# An antibody Fv against a tail fiber assembly protein

Let's begin with the starting design, an antibody Fv that sits across a tail fiber assembly protein. Its heavy chain lies mainly along a helix of this target, while its light chain holds the loop at the target's C-terminus.

Here is the target: MLDEPKHIQLSDEQIIEQNKSYKTALHNEANEKIAILQDIIDLGMQESDEEAQLKAWKKYRILLTRVDASDINAKFPDKPG

And here is the starting design: VH: QVQLQESGPGLVKPSETLSLTCTVSGSSLSGGHWHWVRQPPGKGLEGLGVIFSGGEEFYNSALMSRVTISKDNSKSQVSLKMSSLTAADTAVYYCARDNIFTGMSVWGQGTTVTVSS VL: DIQMTQSPSSLSASLGDRVTISCSASQGISNELNWYQQKPDGTVKLLIYYASRLGSGVPSRFSGSGSGTDYTLTISSLQPEDIATYYCQQDRMPPVTFGGGTKLEIK

Numbering is sequential along each chain and follows no antibody scheme. Heavy-chain His33, Phe52, Glu56 and Phe58 cover the target helix from Ser21 to Glu29. Light-chain Arg92 spans both parts of the site, reaching target Tyr22 in the helix and Phe76, Pro77 and Asp78 in the loop.

Each trial starts from the best design so far, which we'll call the incumbent. All structures and binding effects are computed rather than measured, so they may be mistaken.

## Trial 1: heavy-chain Glu56Lys; light-chain Tyr50Thr and Arg53Tyr

Heavy-chain Glu56 rests on target Ser21 and Ala25. Light-chain Tyr50 and Arg53 both lean on target Gly81, and the tyrosine also hydrogen-bonds to the backbone of target Lys79.

Computed binding goes down sharply. The variant has no reliable pose, so we have no new contacts to read. Disturbing both halves of the interface at once may be too much.

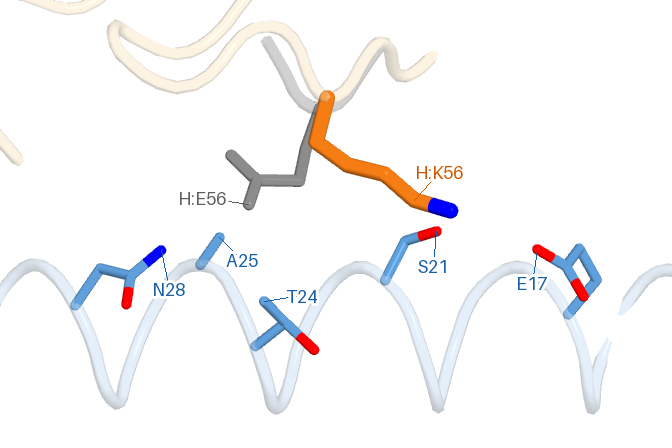
Heavy-chain Glu56Lys, with the old side chain in gray, the new one in orange, and target residues including Ser21, Thr24 and Ala25 in blue. Dashes in these pictures mark polar contacts in a single prediction; some don't hold up in repeat predictions, and the text doesn't count them.

## Trial 2: heavy-chain Phe52Leu and Phe101Trp

Now take two heavy-chain rings. Phe52 lies against target Ala25 and Glu29, and Phe101 against target Trp57.

This pair is expected to hurt badly, and no convincing complex forms. Perhaps leucine covers the helix less well, or tryptophan is hard to accommodate.

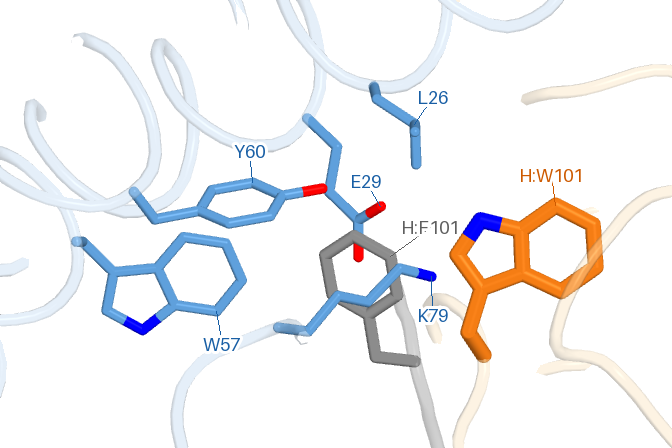
Heavy-chain Phe101Trp with target Glu29, Trp57 and Tyr60.

## Trial 3: heavy-chain Phe52Tyr and Phe58Val; light-chain Arg53Tyr

Heavy-chain Phe52 covers target Ala25 and Glu29, while heavy-chain Phe58 covers Ser21 and Tyr22 on the same helix. Light-chain Arg53 touches target Gly81.

We get a large drop in computed binding, with the Fv's position uncertain. Valine removes a broad ring and tyrosine adds a hydroxyl that needs a partner, and either might spoil the fit against the helix.

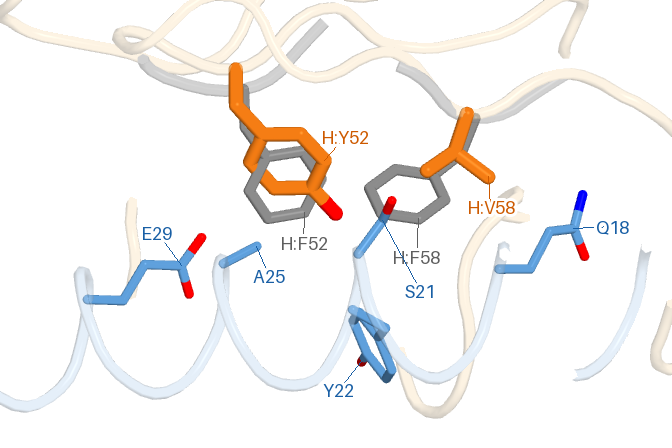
Heavy-chain Phe52Tyr and Phe58Val with target Ser21, Tyr22, Ala25 and Glu29.

## Trial 4: heavy-chain Glu56Leu; light-chain Arg92Val

Heavy-chain Glu56 sits over target Ser21 and Ala25. Light-chain Arg92 forms a salt bridge with target Asp78, hydrogen-bonds to the backbones of target Phe76 and Pro77, and uses its own backbone to bond to target Tyr22.

The replacements are expected to hurt severely, and no dependable pose emerges. Valine has neither arginine's reach nor its charge, which is a plausible cause, although the leucine may contribute.

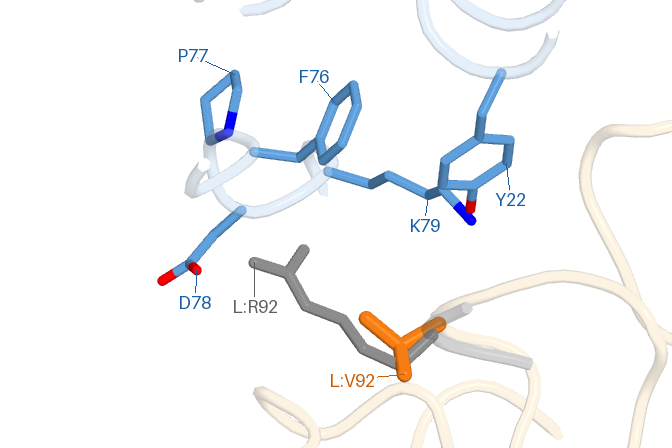
Light-chain Arg92Val with target Tyr22, Phe76, Pro77 and Asp78.

## Trial 5: light-chain Glu32Tyr and Arg92Thr

Here we have two salt bridges: light-chain Glu32 pairs with target Lys79, and light-chain Arg92 with target Asp78.

Computed binding goes far down, and the Fv cannot be placed with confidence. Both new side chains are neutral, so the charge match with the loop is presumably lost.

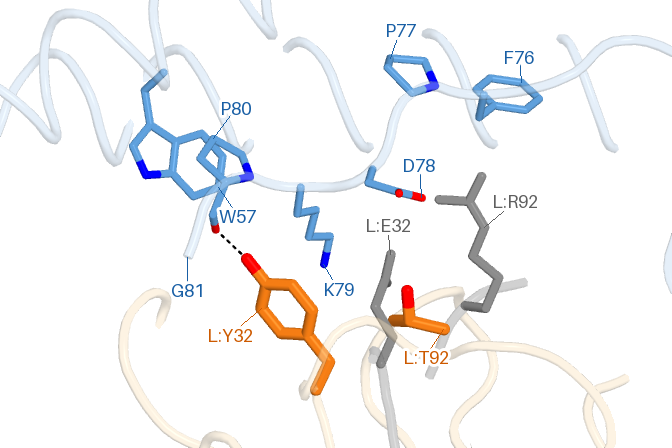
Light-chain Glu32Tyr and Arg92Thr with the target loop from Phe76 to Gly81.

## Trial 6: heavy-chain Phe52Leu and Phe101Leu; light-chain Arg92Ala

The two heavy-chain phenylalanines touch target Ala25, Glu29 and Trp57 between them, while light-chain Arg92 holds the target loop around Asp78.

Together, these replacements are expected to hurt a great deal. There is no trustworthy structure to inspect, but all three side chains shrink, which probably costs both packing and polar bonds.

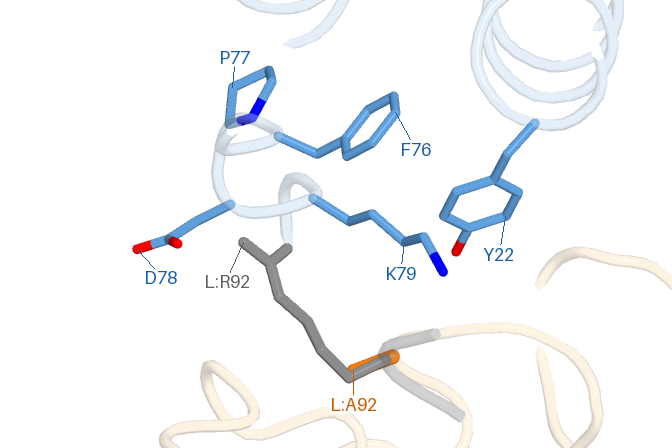
Light-chain Arg92Ala with target Phe76, Pro77 and Asp78.

## Trial 7: heavy-chain Ser53Leu; light-chain Glu32Lys and Arg53Lys

Heavy-chain Ser53 only grazes target Glu32. The light chain's own Glu32 pairs with target Lys79, and light-chain Arg53 rests on target Gly81.

Computed binding goes down, and the pose shifts. The new leucine meets target Asn28 and Glu29, and light-chain Lys53 bonds to the backbone of target Gly81. But light-chain Lys32 hardly reaches the loop, and light-chain Tyr50 and Arg92 lose their hydrogen bonds to its backbone. Repulsion from target Lys79 could explain this, as could the leucine's bulk.

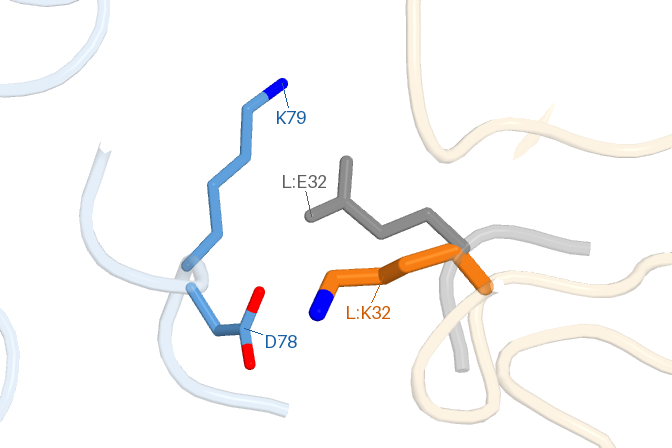
Light-chain Glu32Lys with target Asp78 and Lys79.

## Trial 8: heavy-chain Phe52Ile and Ile100Leu; light-chain Ser30Asn

Heavy-chain Phe52 contacts target Ala25 and Glu29, heavy-chain Ile100 brushes target Glu32, and light-chain Ser30 hydrogen-bonds to target Asp78.

The result is a steep fall in computed binding, with no settled pose. The missing ring is one suspect, though any of these changes in shape could matter.

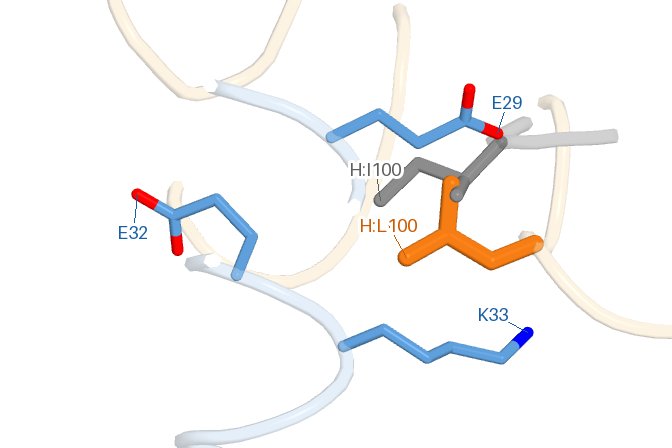
Heavy-chain Ile100Leu with target Glu29, Glu32 and Lys33.

## Trial 9: heavy-chain Phe52Leu, Phe58Tyr and Phe101Tyr

The first two of these rings line the target helix from Ser21 to Glu29, and the third meets target Trp57.

This set is expected to hurt greatly, and it gives no credible pose. Notice that leucine, isoleucine and tyrosine at heavy-chain 52 all accompany large losses. That suggests a specific fit for phenylalanine, although it is never replaced alone.

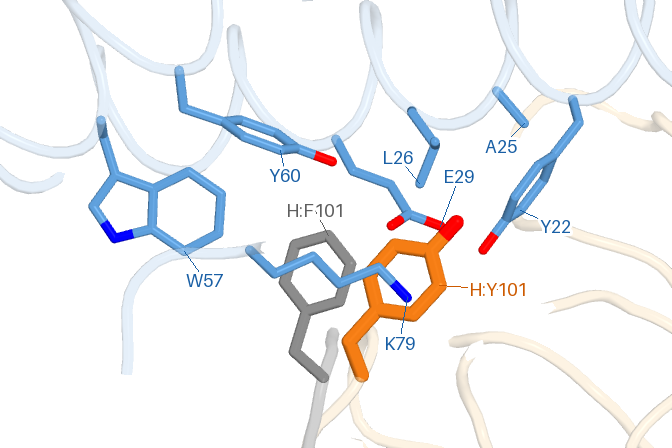
Heavy-chain Phe101Tyr with target Leu26, Glu29 and Trp57.

## Trial 10: heavy-chain Glu56Asn and Met104Glu

We are still working from the starting design. Heavy-chain Glu56 lies on target Ser21 and Ala25, and heavy-chain Met104 has no lasting contact with the target.

Computed binding goes up, and both replacements enter the new incumbent. Heavy-chain Asn56 stays against target Ala25 and hydrogen-bonds to both the side chain and backbone of target Ser21. Heavy-chain Phe52 gains target Tyr22 and heavy-chain Phe101 gains target Glu32 and Ile36, while light-chain Glu32 loses its packing against target Lys79.

A short, neutral amide seems well matched to a serine. Heavy-chain Glu104 makes no steady contact, but we can't exclude an indirect effect.

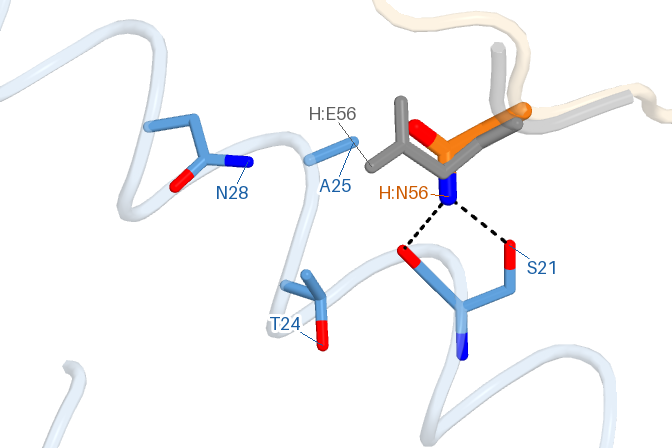
Heavy-chain Glu56Asn with target Ser21, Thr24 and Ala25.

## Trial 11: heavy-chain Phe58Val and Tyr59Glu; light-chain Met93Gln

Heavy-chain Phe58 presses on target Ser21 and Tyr22, and its neighbor Tyr59 skims target Gln18. Light-chain Met93 touches target Tyr22 and Phe76.

Computed binding goes down a long way, leaving no clear pose. A smaller side chain on one side of target Tyr22 and a more polar one on another probably weaken the hydrophobic packing around it.

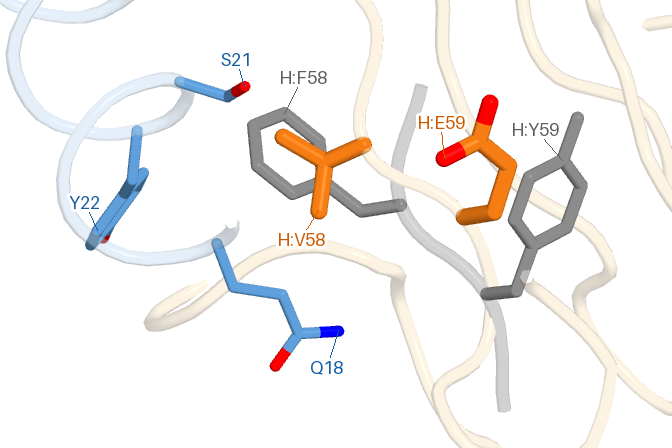
Heavy-chain Phe58Val and Tyr59Glu with target Gln18, Ser21 and Tyr22.

## Trial 12: heavy-chain Gly32Ala, Asn99Ser and Ser105Thr

Heavy-chain Gly32 sits in CDR-H1, and Asn99 and Ser105 sit in CDR-H3. None touches the target consistently.

These replacements are expected to help, and all three are carried forward. The new residues make no steady contact either, but others in the heavy chain gain some: Ser53 hydrogen-bonds to target Glu32, Ile100 packs against that same glutamate, and Phe58 reaches target Ala25. Meanwhile heavy-chain Phe52 loses target Tyr22 and Glu29, and heavy-chain Ser61 loses target Leu10. The benefit may come from reshaping the loops, and we can't assign it to one replacement.

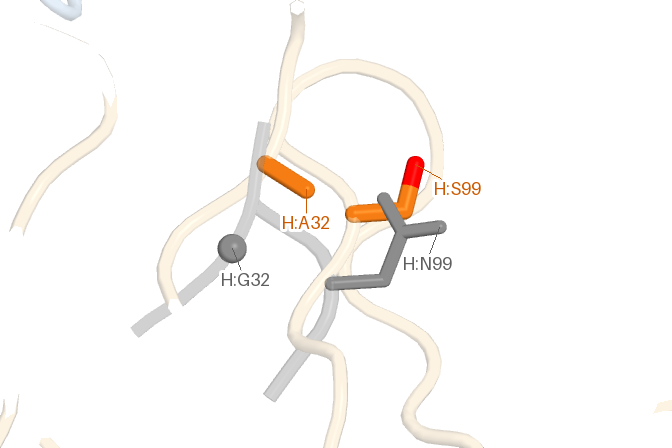
Heavy-chain Gly32Ala and Asn99Ser, with no target residue near enough to draw.

## Trial 13: heavy-chain His33Asn and Gly54Leu; light-chain Pro94Leu

Heavy-chain His33 lies against target Glu29 and hydrogen-bonds to it. Heavy-chain Gly54 lightly touches target Asn28 and Glu32, and light-chain Pro94 rests on target Tyr22.

Here computed binding goes down heavily. Heavy-chain Asn33 scarcely reaches target Glu29, although heavy-chain Leu54 meets target Asn28 and light-chain Leu94 keeps target Tyr22. Heavy-chain residues 57 to 59 gain contacts at target Gln18 and Ser21, but heavy-chain Phe58 leaves target Ser21 and Ala25, and heavy-chain Phe101 leaves target Ile40. The lost histidine bond and the bulk in place of glycine are both plausible causes.

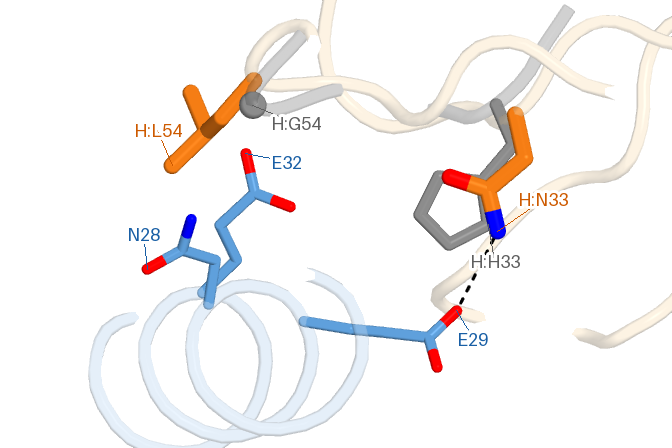
Heavy-chain Gly54Leu and His33Asn with target Asn28, Glu29 and Glu32.

## Trial 14: heavy-chain Phe101Asn; light-chain Tyr50Lys and Arg92Lys

In this incumbent, heavy-chain Phe101 covers target Lys33, Ile36 and Ile40, and its backbone bonds to that lysine. Light-chain Tyr50 contacts target Lys79 and Gly81, and light-chain Arg92 has all its original bonds.

Computed binding stays about level, so the incumbent remains. Heavy-chain Asn101 keeps the backbone bond and target Ile36, while light-chain Lys50 only skims the loop. Light-chain Lys92 loses the bonds to the loop's backbone but retains target Tyr22 and the salt bridge to target Asp78. Positive charge may therefore be what matters most there.

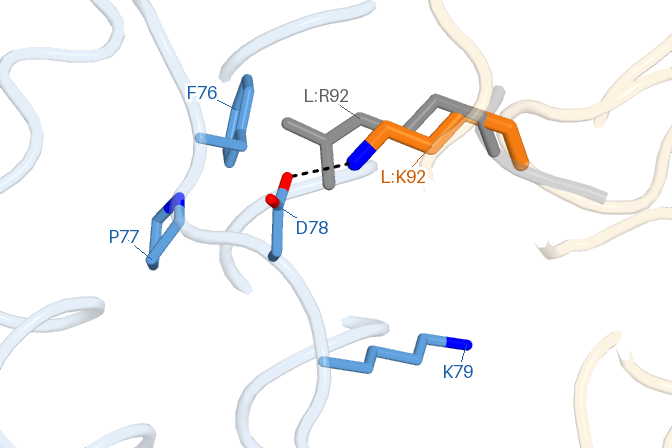
Light-chain Arg92Lys with target Phe76, Pro77 and Asp78.

## Trial 15: heavy-chain Asn56Thr and Phe101Asp; light-chain Arg92Met

Heavy-chain Asn56 bonds to target Ser21, heavy-chain Phe101 lies on target Lys33, Ile36 and Ile40, and light-chain Arg92 pairs with target Asp78.

This combination is expected to hurt severely, and its pose is unresolved. Methionine is long but cannot form a salt bridge, which fits our reading of light-chain 92. Yet aspartate beside two isoleucines could also be costly, as could losing the amide.

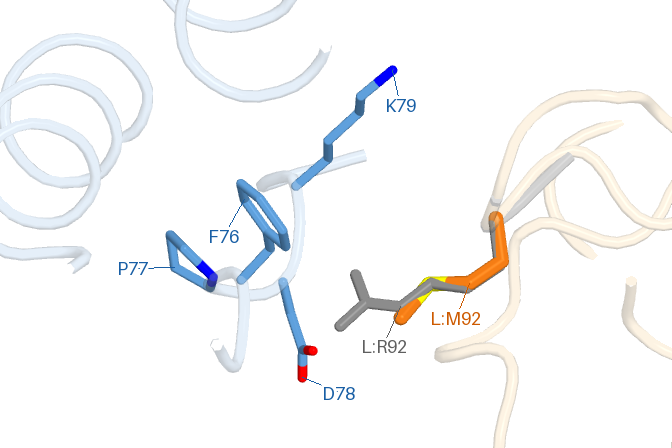
Light-chain Arg92Met with target Pro77, Asp78 and Lys79.

## Trial 16: heavy-chain Phe58Val and Phe101Thr

Heavy-chain Phe58 spans target Ser21, Tyr22 and Ala25, and heavy-chain Phe101 spans target Lys33, Ile36 and Ile40.

Computed binding goes down. The valine touches target Gln18 and Tyr22, and the threonine makes only faint contact. Heavy-chain Phe52 and Asn56 find some new packing, but the hydrogen bonds from heavy-chain His33 to target Glu29 and from heavy-chain Asn56 to target Ser21 disappear. The smaller side chains probably let the heavy chain settle differently on the helix.

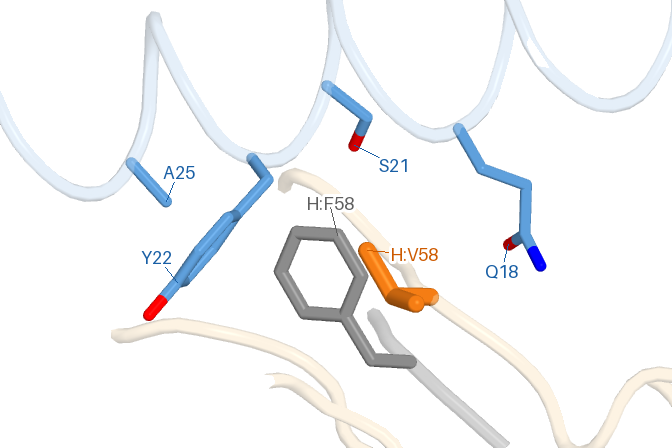
Heavy-chain Phe58Val with target Gln18, Ser21, Tyr22 and Ala25.

## The final design

The best design is the incumbent from trial 12, carrying heavy-chain Gly32Ala, Glu56Asn, Asn99Ser, Met104Glu and Ser105Thr with an unchanged light chain. Its computed binding is far above the start's, and its interface is predicted with confidence.

Here is its sequence: VH: QVQLQESGPGLVKPSETLSLTCTVSGSSLSGAHWHWVRQPPGKGLEGLGVIFSGGNEFYNSALMSRVTISKDNSKSQVSLKMSSLTAADTAVYYCARDSIFTGETVWGQGTTVTVSS VL: DIQMTQSPSSLSASLGDRVTISCSASQGISNELNWYQQKPDGTVKLLIYYASRLGSGVPSRFSGSGSGTDYTLTISSLQPEDIATYYCQQDRMPPVTFGGGTKLEIK

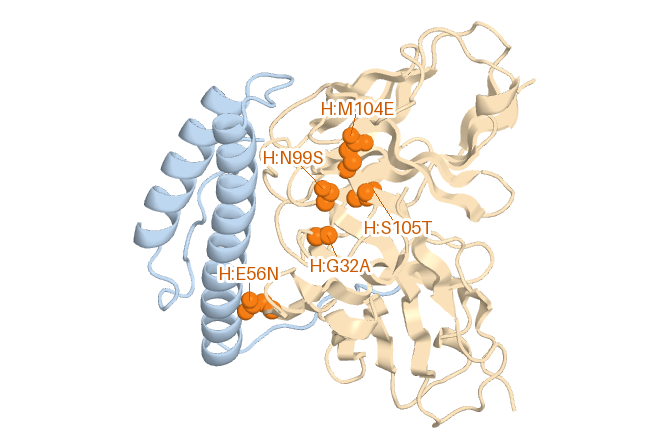
The whole final complex, with the target pale blue, the binder pale orange, and side chains that differ from the start as orange spheres.

## What this target wants from a binder

So what should we take home? Every trial combines replacements, so each preference is an inference.

Along the helix, the predictions favor phenylalanines at heavy-chain 52 and 58, covering target Ser21, Tyr22 and Ala25, with nonpolar light-chain Met93 and Pro94 also against that tyrosine. Around them they favor hydrogen-bonding partners: heavy-chain Asn56 for target Ser21, heavy-chain His33 for target Glu29, and heavy-chain Ser53 for target Glu32.

At the loop, they favor matching charges, with arginine or lysine at light-chain 92 for target Asp78 and, less certainly, glutamate at light-chain 32 near target Lys79. The rings at heavy-chain 101 and light-chain 50 look more negotiable, since one variant loses both at little predicted cost.

The predictions argue against neutralizing light-chain 92, trimming the rings at heavy-chain 52 and 58, or adding bulk at heavy-chain 53 and 54. They favor keeping those positions intact and trying small changes in the loop residues behind the interface.